The surface this binder covers has two adjoining parts: a helical face bearing a tryptophan and two leucines, and the edge of a β-strand. The target is a DUF2007 domain-containing protein from Pleurocapsales, and the binder is a nanobody of 123 residues.

Target sequence: MSWIVVRTTQARWEAELMQQILAAYDIPSRVVDIGTGVYCGQGSQAALQVRSQDQWTALLLLSSPEDEN

Starting nanobody: QVQLQESGGGLVQAGGSLRLSCTASGRSISTYDMGWFRQAPGKEREFVATVSSSGRYTDYADSVKGRFTISRDNAKNTVYLQMNSLKPEDTAVYYCAALVVDYSDGGTQRLYWGQGTQVTVSS

Predicted starting complex, target first:
């Protein structure tokens, strides 16, 4: 078991919203700050990580609305 | 950009078998992990099976383990799903997906979807 990155966002709050989506389906995730662009009006970049065993389900749940046709 | 087209769906009696194919164009799938998903009427799309780019690693949803087998033929740019011992609850549209990793964007992973093929299992 390992933690893998499934999304990188420009702001932590974006990754936290995705984390809430995954939590609704009982998928553990964690948000890690990866940038140093603090306090320049953008916030820190973040990575959303899931367990390797959850990779495909997480990617499905985070799929673009364009794929919902 | 990779384009995926599924085929091989149809009507089959419970206990029967079908083999689905997913042929890619536009790009080789030799470096992509590939997967199969399905969506039954009135339900959310769900994971079925995955195979690594090398073909050495596979994984399956618990509901299909022992009955379904994913494989790939990189020379034909094609991924297969062999479905045995089919049950009515396997009725769904089956979708092929390619996992594309964007290393320039921190390793972000995105799914590219095919159009789907209908599988109907009658009792």
């Amino acid at each position: 078991m390992s933690w893998i990155v499934v999304r990188t966002t420009q702001a932590r709050w974006e990754a936290e919203l995705m984390q809430q989506i995954l939590a609704a389906y009982d998928i553990p995730s964690r948000v890690v700050d990866i940038g140093t662009g603090v306090y320049c009006g953008q916030g820190s970049q973040a990575a959303l990580q899931v367990r390797s065993q959850d990779q495909w389900t997480a990617l499905l749940l985070l799929s673009s609305p364009e794929d919902e046709n | 950009q990779v384009q995926l087209q599924e085929s091989g769906g149809g009507l089959v009696q419970a206990g029967g078998s079908l083999r689905l194919s997913c042929t890619a164009s536009g790009r080789s799938i030799s470096t992509y992990d590939m997967g199969w998903f399905r969506q039954a009427p009135g339900k959310e799309r769900e994971f079925v099976a995955t195979v690594s780019s090398s073909g050495r690693y596979t994984d399956y949803a618990d509901s299909v383990k022992g009955r379904f087998t994913i494989s790939r033929d990189n020379a034909k740019n094609t991924v297969y799903l062999q479905m045995n011992s089919l049950k009515p609850e396997d009725t769904a549209v089956y979708y092929c997906a390619a996992l594309v990793v964007d290393y320039s964007d921190g390793g972000t992973q995105r799914l590219y979807w095919g159009q789907g093929t209908q599988v109907t299992v009658s009792s």

All structures and binding effects here are predicted by computation, and none is measured. Numbering runs sequentially along each chain and follows no antibody scheme.

At the start, the binder's Asp33, Phe37, Phe47, Thr50, Leu99 and Leu111 surround target Trp56, while its CDR3 loop runs along the target strand from Val5 to Thr8. Each variant is built from the parent sequence, meaning the best design so far, and compared with it.

Swapping methionine 34 to tryptophan, glycine 35 to tyrosine, threonine 108 to valine and glutamine 109 to leucine seems to hurt predicted binding. In the parent, Thr108 hydrogen-bonds to the backbone of target Thr8, and Gln109 to target Gln55 and the Val5 backbone. Valine and leucine side chains cannot make such bonds, but the variant has no reliable pose, so the cause stays open.

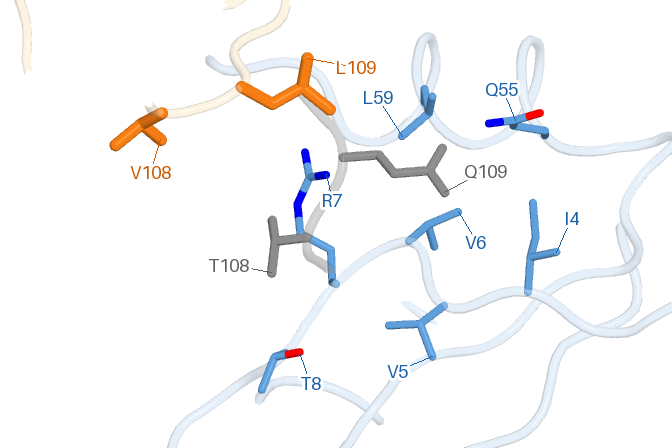
Glutamine 109 to leucine and threonine 108 to valine are overlaid on the parent's pose near target Val5 to Thr8, with old side chains gray, new ones orange and target residues blue. Dashes in these pictures mark polar contacts in a single prediction; the text counts only contacts that most of the models share.

With serine 28 changed to glycine and methionine 34 to isoleucine, the nanobody is predicted to bind much more strongly. Binder position 28 has no steady contact before or after, and position 34 only grazes target Trp56 in both, so the contacts do not explain the gain. Both CDR1 swaps enter the parent sequence.

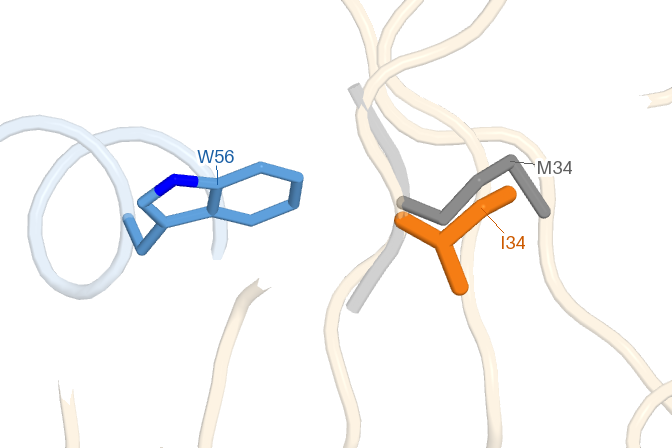
Methionine 34 to isoleucine is shown beside target Trp56.

Change threonine 50 to isoleucine and leucine 99 to isoleucine, and you get a steep decline in predicted binding. The parent's Thr50, in CDR2, hydrogen-bonds to target Trp56, and its Leu99 rests against Trp56 and Leu59. No dependable pose emerges. Isoleucine branches closer to the backbone than leucine and may fit poorly at 99, though either swap could be responsible.

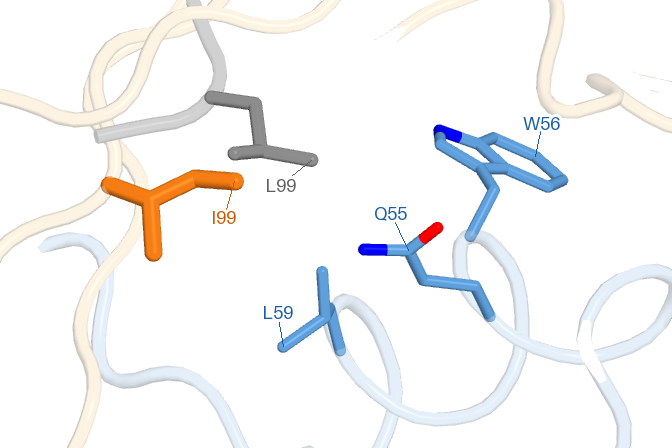
Leucine 99 to isoleucine is shown with target Gln55, Trp56 and Leu59.

The pairing of leucine 99 to phenylalanine with arginine 110 to lysine appears to hurt modelled binding badly. Lysine keeps the positive charge that the binder's Arg110 holds near target Arg7, while phenylalanine brings a large ring where leucine meets target Trp56 and Leu59. A mismatch in shape is plausible, but there is no trustworthy pose to confirm it.

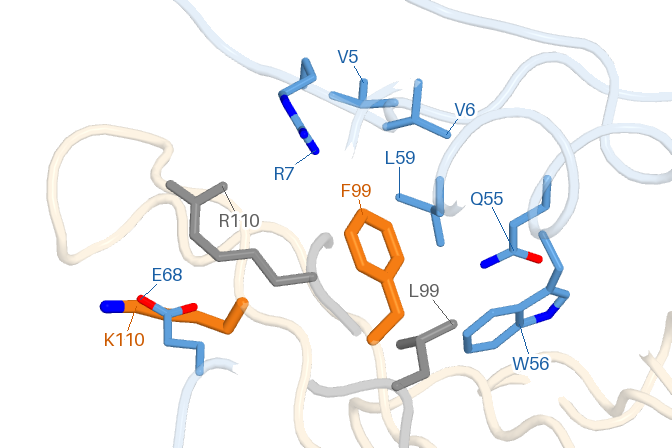
Leucine 99 to phenylalanine and arginine 110 to lysine appear with target Arg7, Trp56 and Leu59.

Bearing threonine 50 to phenylalanine and glutamine 109 to methionine, the nanobody is expected to bind far less strongly. It cannot be placed with confidence. Both swaps remove polar groups that hydrogen-bond in the parent, one to target Trp56 and the other to Val5 and Gln55. Methionine has roughly glutamine's length but lacks its amide.

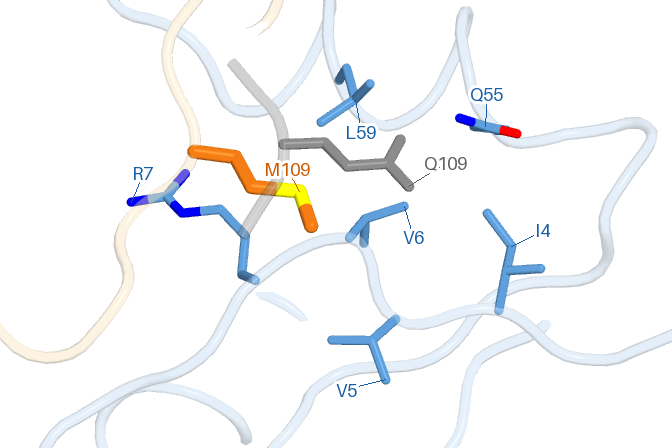
Glutamine 109 to methionine is shown among target Val5, Val6, Arg7, Gln55 and Leu59.

Introduce isoleucine 34 to methionine, aspartate 105 to histidine, threonine 108 to aspartate and arginine 110 to tyrosine, and predicted binding declines. The binder's His105 and Asp108 keep the hydrogen bonds to target Thr8, and Tyr110 replaces a like-charge approach to target Arg7 with packing. These contacts leave the loss unexplained, although the swap at 34 undoes part of an earlier favorable pair.

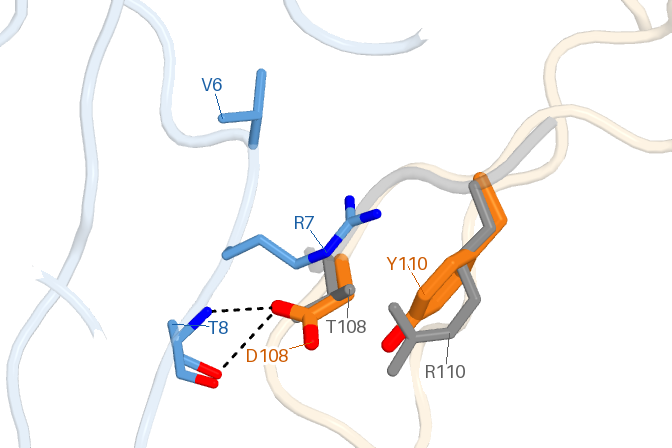
Threonine 108 to aspartate and arginine 110 to tyrosine appear beside target Val6, Arg7 and Thr8.

Swapping threonine 50 to methionine and aspartate 105 to arginine seems to help predicted binding greatly. The binder's Met50 gives up the hydrogen bond to target Trp56 but still lies against it, and a flexible, sulfur-containing chain may suit that ring. Arg105 keeps the backbone hydrogen bond to target Thr8, against which the binder's Thr108 now packs as well. Both swaps are carried forward.

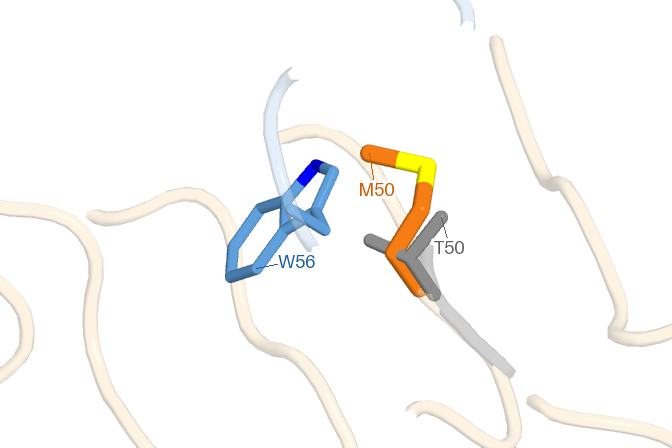
Threonine 50 to methionine is shown beside target Trp56.

Carrying threonine 108 to asparagine and arginine 110 to threonine, the nanobody binds with about the same predicted strength. Its Asn108 loses the packing against target Thr8 but keeps the bond to that backbone and the contact with Arg7. Binder position 110 sheds both a salt bridge to target Asp67 and a like-charge contact with Arg7, changes that may cancel. The parent sequence stays.

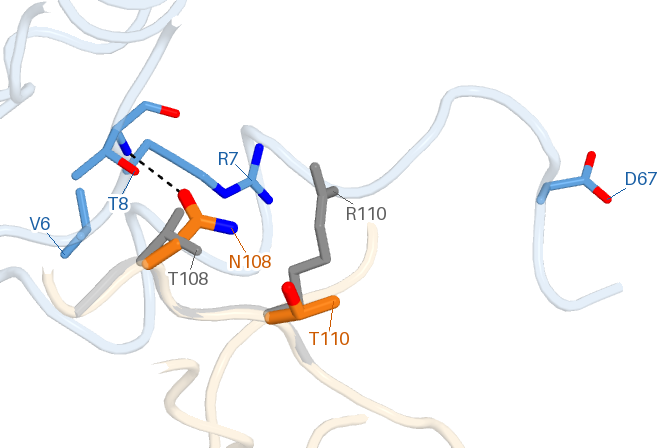
Threonine 108 to asparagine and arginine 110 to threonine appear with target Arg7, Thr8 and Asp67.

Change leucine 99 to phenylalanine and threonine 108 to tyrosine, and the result is a large drop in computed binding. Aromatic rings replace smaller side chains on both parts of the site, at target Trp56 and Leu59 and at Arg7 and Thr8. Either may fit poorly, but no reliable pose is available to tell.

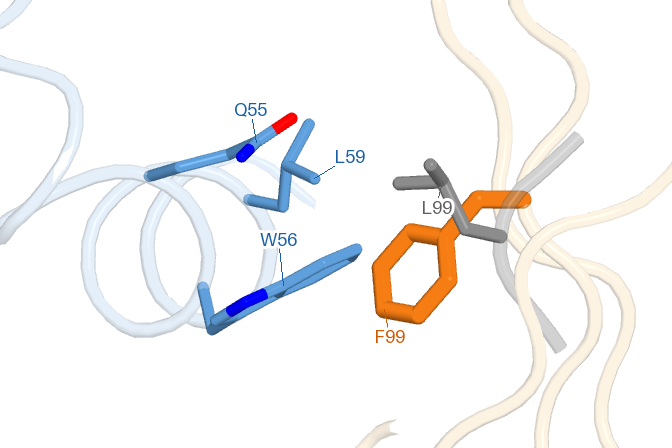
Leucine 99 to phenylalanine is shown with target Gln55, Trp56 and Leu59.

Together, methionine 50 to threonine and threonine 108 to asparagine look harmful to predicted binding. The binder's Thr50 regains its hydrogen bond to target Trp56, and Asn108 trades packing against target Thr8 for another hydrogen bond, so added bonds need not mean a better design. Since Asn108 was tolerated in an earlier pair, losing methionine is the likelier cause, though it is not isolated.

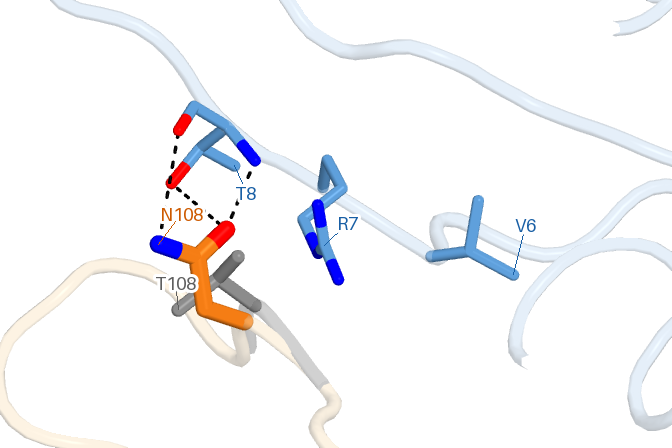
Threonine 108 to asparagine is shown beside target Val6, Arg7 and Thr8.

With methionine 50 changed to leucine, leucine 99 to valine, glycine 106 to methionine and threonine 108 to aspartate, the nanobody is predicted to bind far more weakly. Side chains facing target Trp56 are reshaped, and a glycine that skims target Val5 and Thr8 gains a long side chain. The pose is uncertain, and no one swap can be blamed.

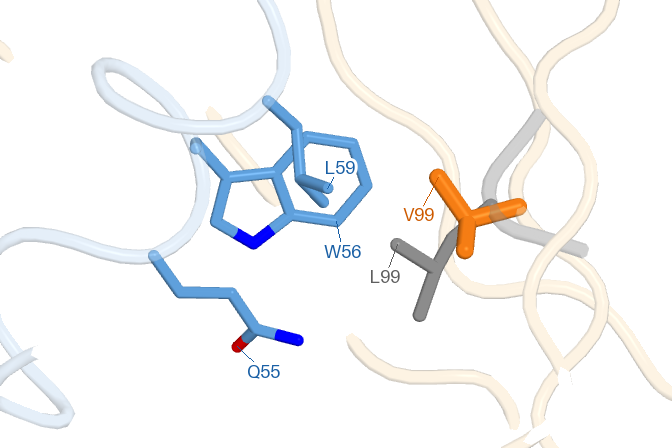
Leucine 99 to valine is overlaid on the parent's pose near target Gln55, Trp56 and Leu59.

Introduce threonine 108 to serine and glutamine 109 to alanine, and modelled binding falls sharply. Serine retains a hydroxyl, whereas alanine lacks the amide with which the parent's Gln109 reaches target Gln55 and the Val5 backbone, and most of the chain that lies against Val6 and Leu59. That suggests position 109 as the cause, although the variant has no settled pose.

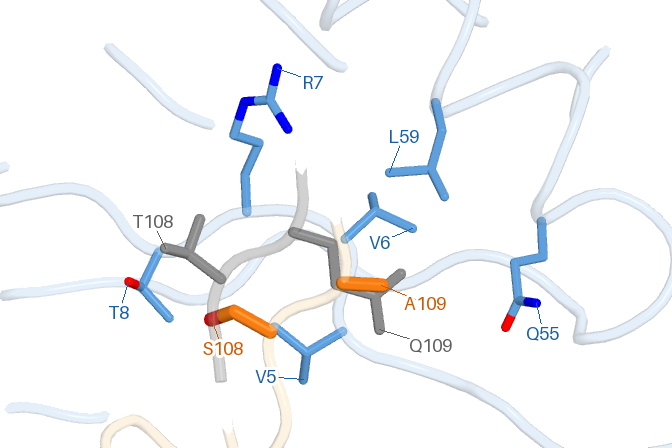
Glutamine 109 to alanine and threonine 108 to serine appear with target Val5 to Thr8, Gln55 and Leu59.

Swapping aspartate 33 to glutamate and leucine 111 to serine seems to damage predicted binding severely. Both parent residues touch target Trp56, and Leu111 also meets target Leu59. Glutamate lengthens one side chain, while small, polar serine probably leaves nonpolar surface uncovered. Without a credible pose, both explanations remain possible.

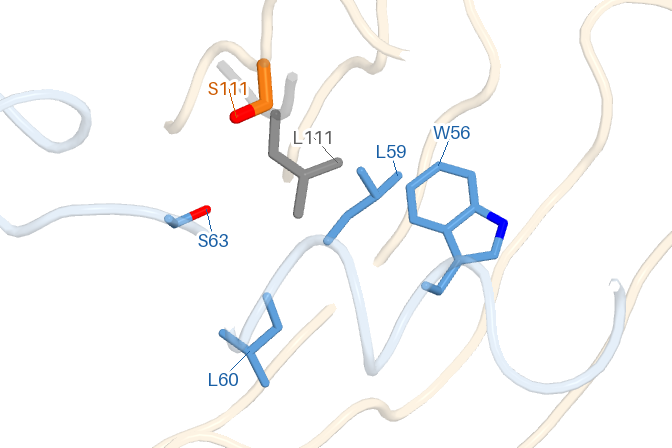
Leucine 111 to serine is overlaid on the parent's pose near target Trp56, Leu59 and Leu60.

Bearing leucine 99 to valine, glycine 106 to arginine, threonine 108 to glycine and leucine 111 to glycine, the nanobody is expected to bind much less strongly. Of the leucines that cover target Trp56 and Leu59, one is shortened and the other loses its side chain, as does the threonine beside target Arg7 and Thr8. Lost packing and a looser CDR3 are reasonable guesses, but the complex cannot be modelled reliably.

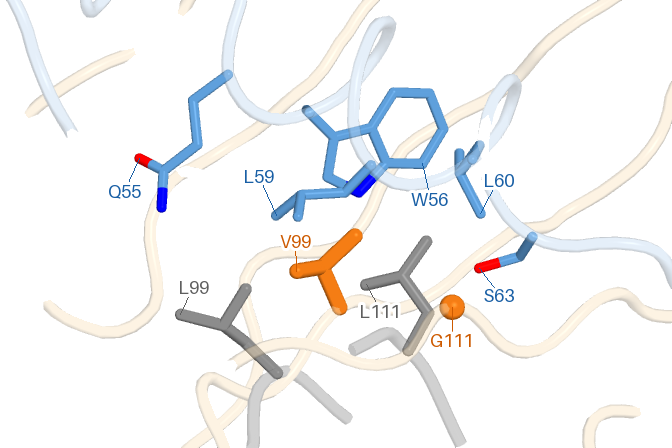
Leucine 99 to valine and leucine 111 to glycine appear with target Trp56, Leu59 and Leu60.

Change glycine 106 to asparagine and threonine 108 to aspartate, and you get a decline in computed binding. The binder's Asn108 neighbor in size, Asp108, keeps the bond to the target Thr8 backbone but no longer packs against that residue, and Asn106 only brushes target Thr8 and Gln10. The binder's unchanged Gln109 also loses its packing against target Val6, which hints that the loop has shifted.

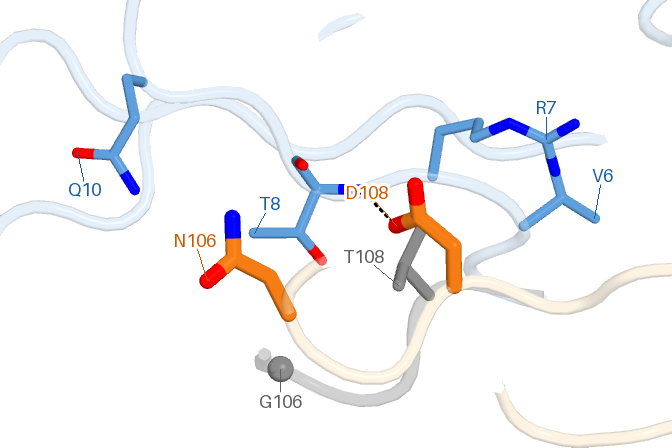
Threonine 108 to aspartate and glycine 106 to asparagine appear beside target Val6, Arg7, Thr8 and Gln10.

The combination of arginine 110 to tryptophan and leucine 111 to glutamine appears very costly to predicted binding. Tryptophan cannot form the parent's salt bridge to target Asp67, and glutamine puts a polar amide where leucine meets target Trp56 and Leu59. No firm pose results. An earlier variant tolerated losing that salt bridge, so suspicion falls on the missing leucine or the bulk of tryptophan.

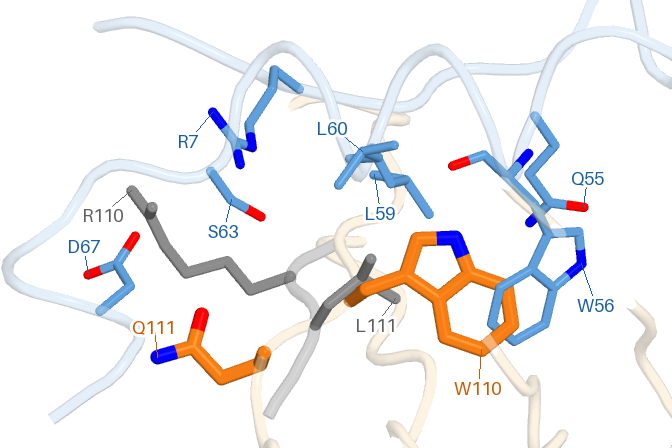
Arginine 110 to tryptophan and leucine 111 to glutamine are overlaid on the parent's pose near target Arg7, Trp56, Leu59 and Asp67.

Carrying serine 54 to aspartate, threonine 108 to asparagine, arginine 110 to threonine and tyrosine 112 to threonine, the nanobody is predicted to bind more strongly. Its Asn108 still holds target Arg7 and the Thr8 backbone, while Thr110 gives up the charged contacts and just grazes Arg7. That pair alone made little difference, which points to the swaps at 54 and 112. Neither position touches the target steadily before or after, so contacts do not explain the gain. All four swaps are kept.

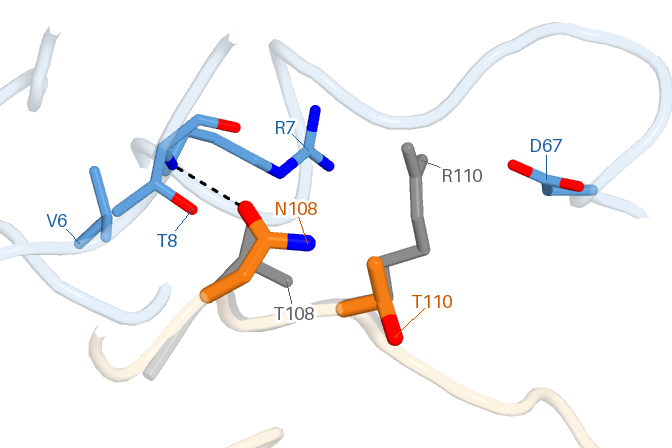
Threonine 108 to asparagine and arginine 110 to threonine appear with target Val6, Arg7, Thr8 and Asp67.

This last variant is the best overall, with a confidently modelled interface and far better predicted binding than the start.

Final nanobody: QVQLQESGGGLVQAGGSLRLSCTASGRGISTYDIGWFRQAPGKEREFVAMVSSDGRYTDYADSVKGRFTISRDNAKNTVYLQMNSLKPEDTAVYYCAALVVDYSRGGNQTLTWGQGTQVTVSS

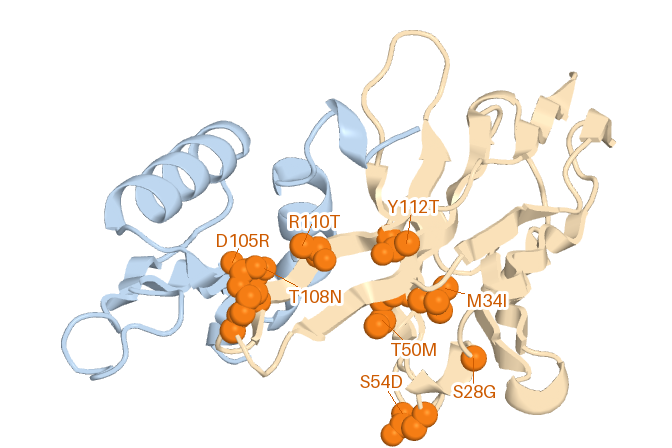
The final complex is shown with the target pale blue, the binder pale orange and the side chains that differ from the start as orange spheres.

On the helical face, the predictions favor a close, largely nonpolar enclosure for target Trp56, made from binder Asp33, Phe37, Phe47, Met50, Leu99 and Leu111. The framework extends it, with Arg45 and Trp113 against target Leu60 and Glu44 hydrogen-bonded to target Tyr25. Along the strand, they favor glutamine at binder position 109, a small neutral polar residue such as threonine or asparagine at 108, and a backbone hydrogen bond from 105 to target Thr8. Position 110 accepts arginine or threonine. Binder Gly28, Ile34, Met50, Asp54, Arg105 and Thr112 arrive in favorable groups, so their individual worth is unknown.

The predictions argue against replacing the binder's Leu99, Gln109 or Leu111, or placing aspartate at 108. Every variant that does so fares worse, though always with other swaps present.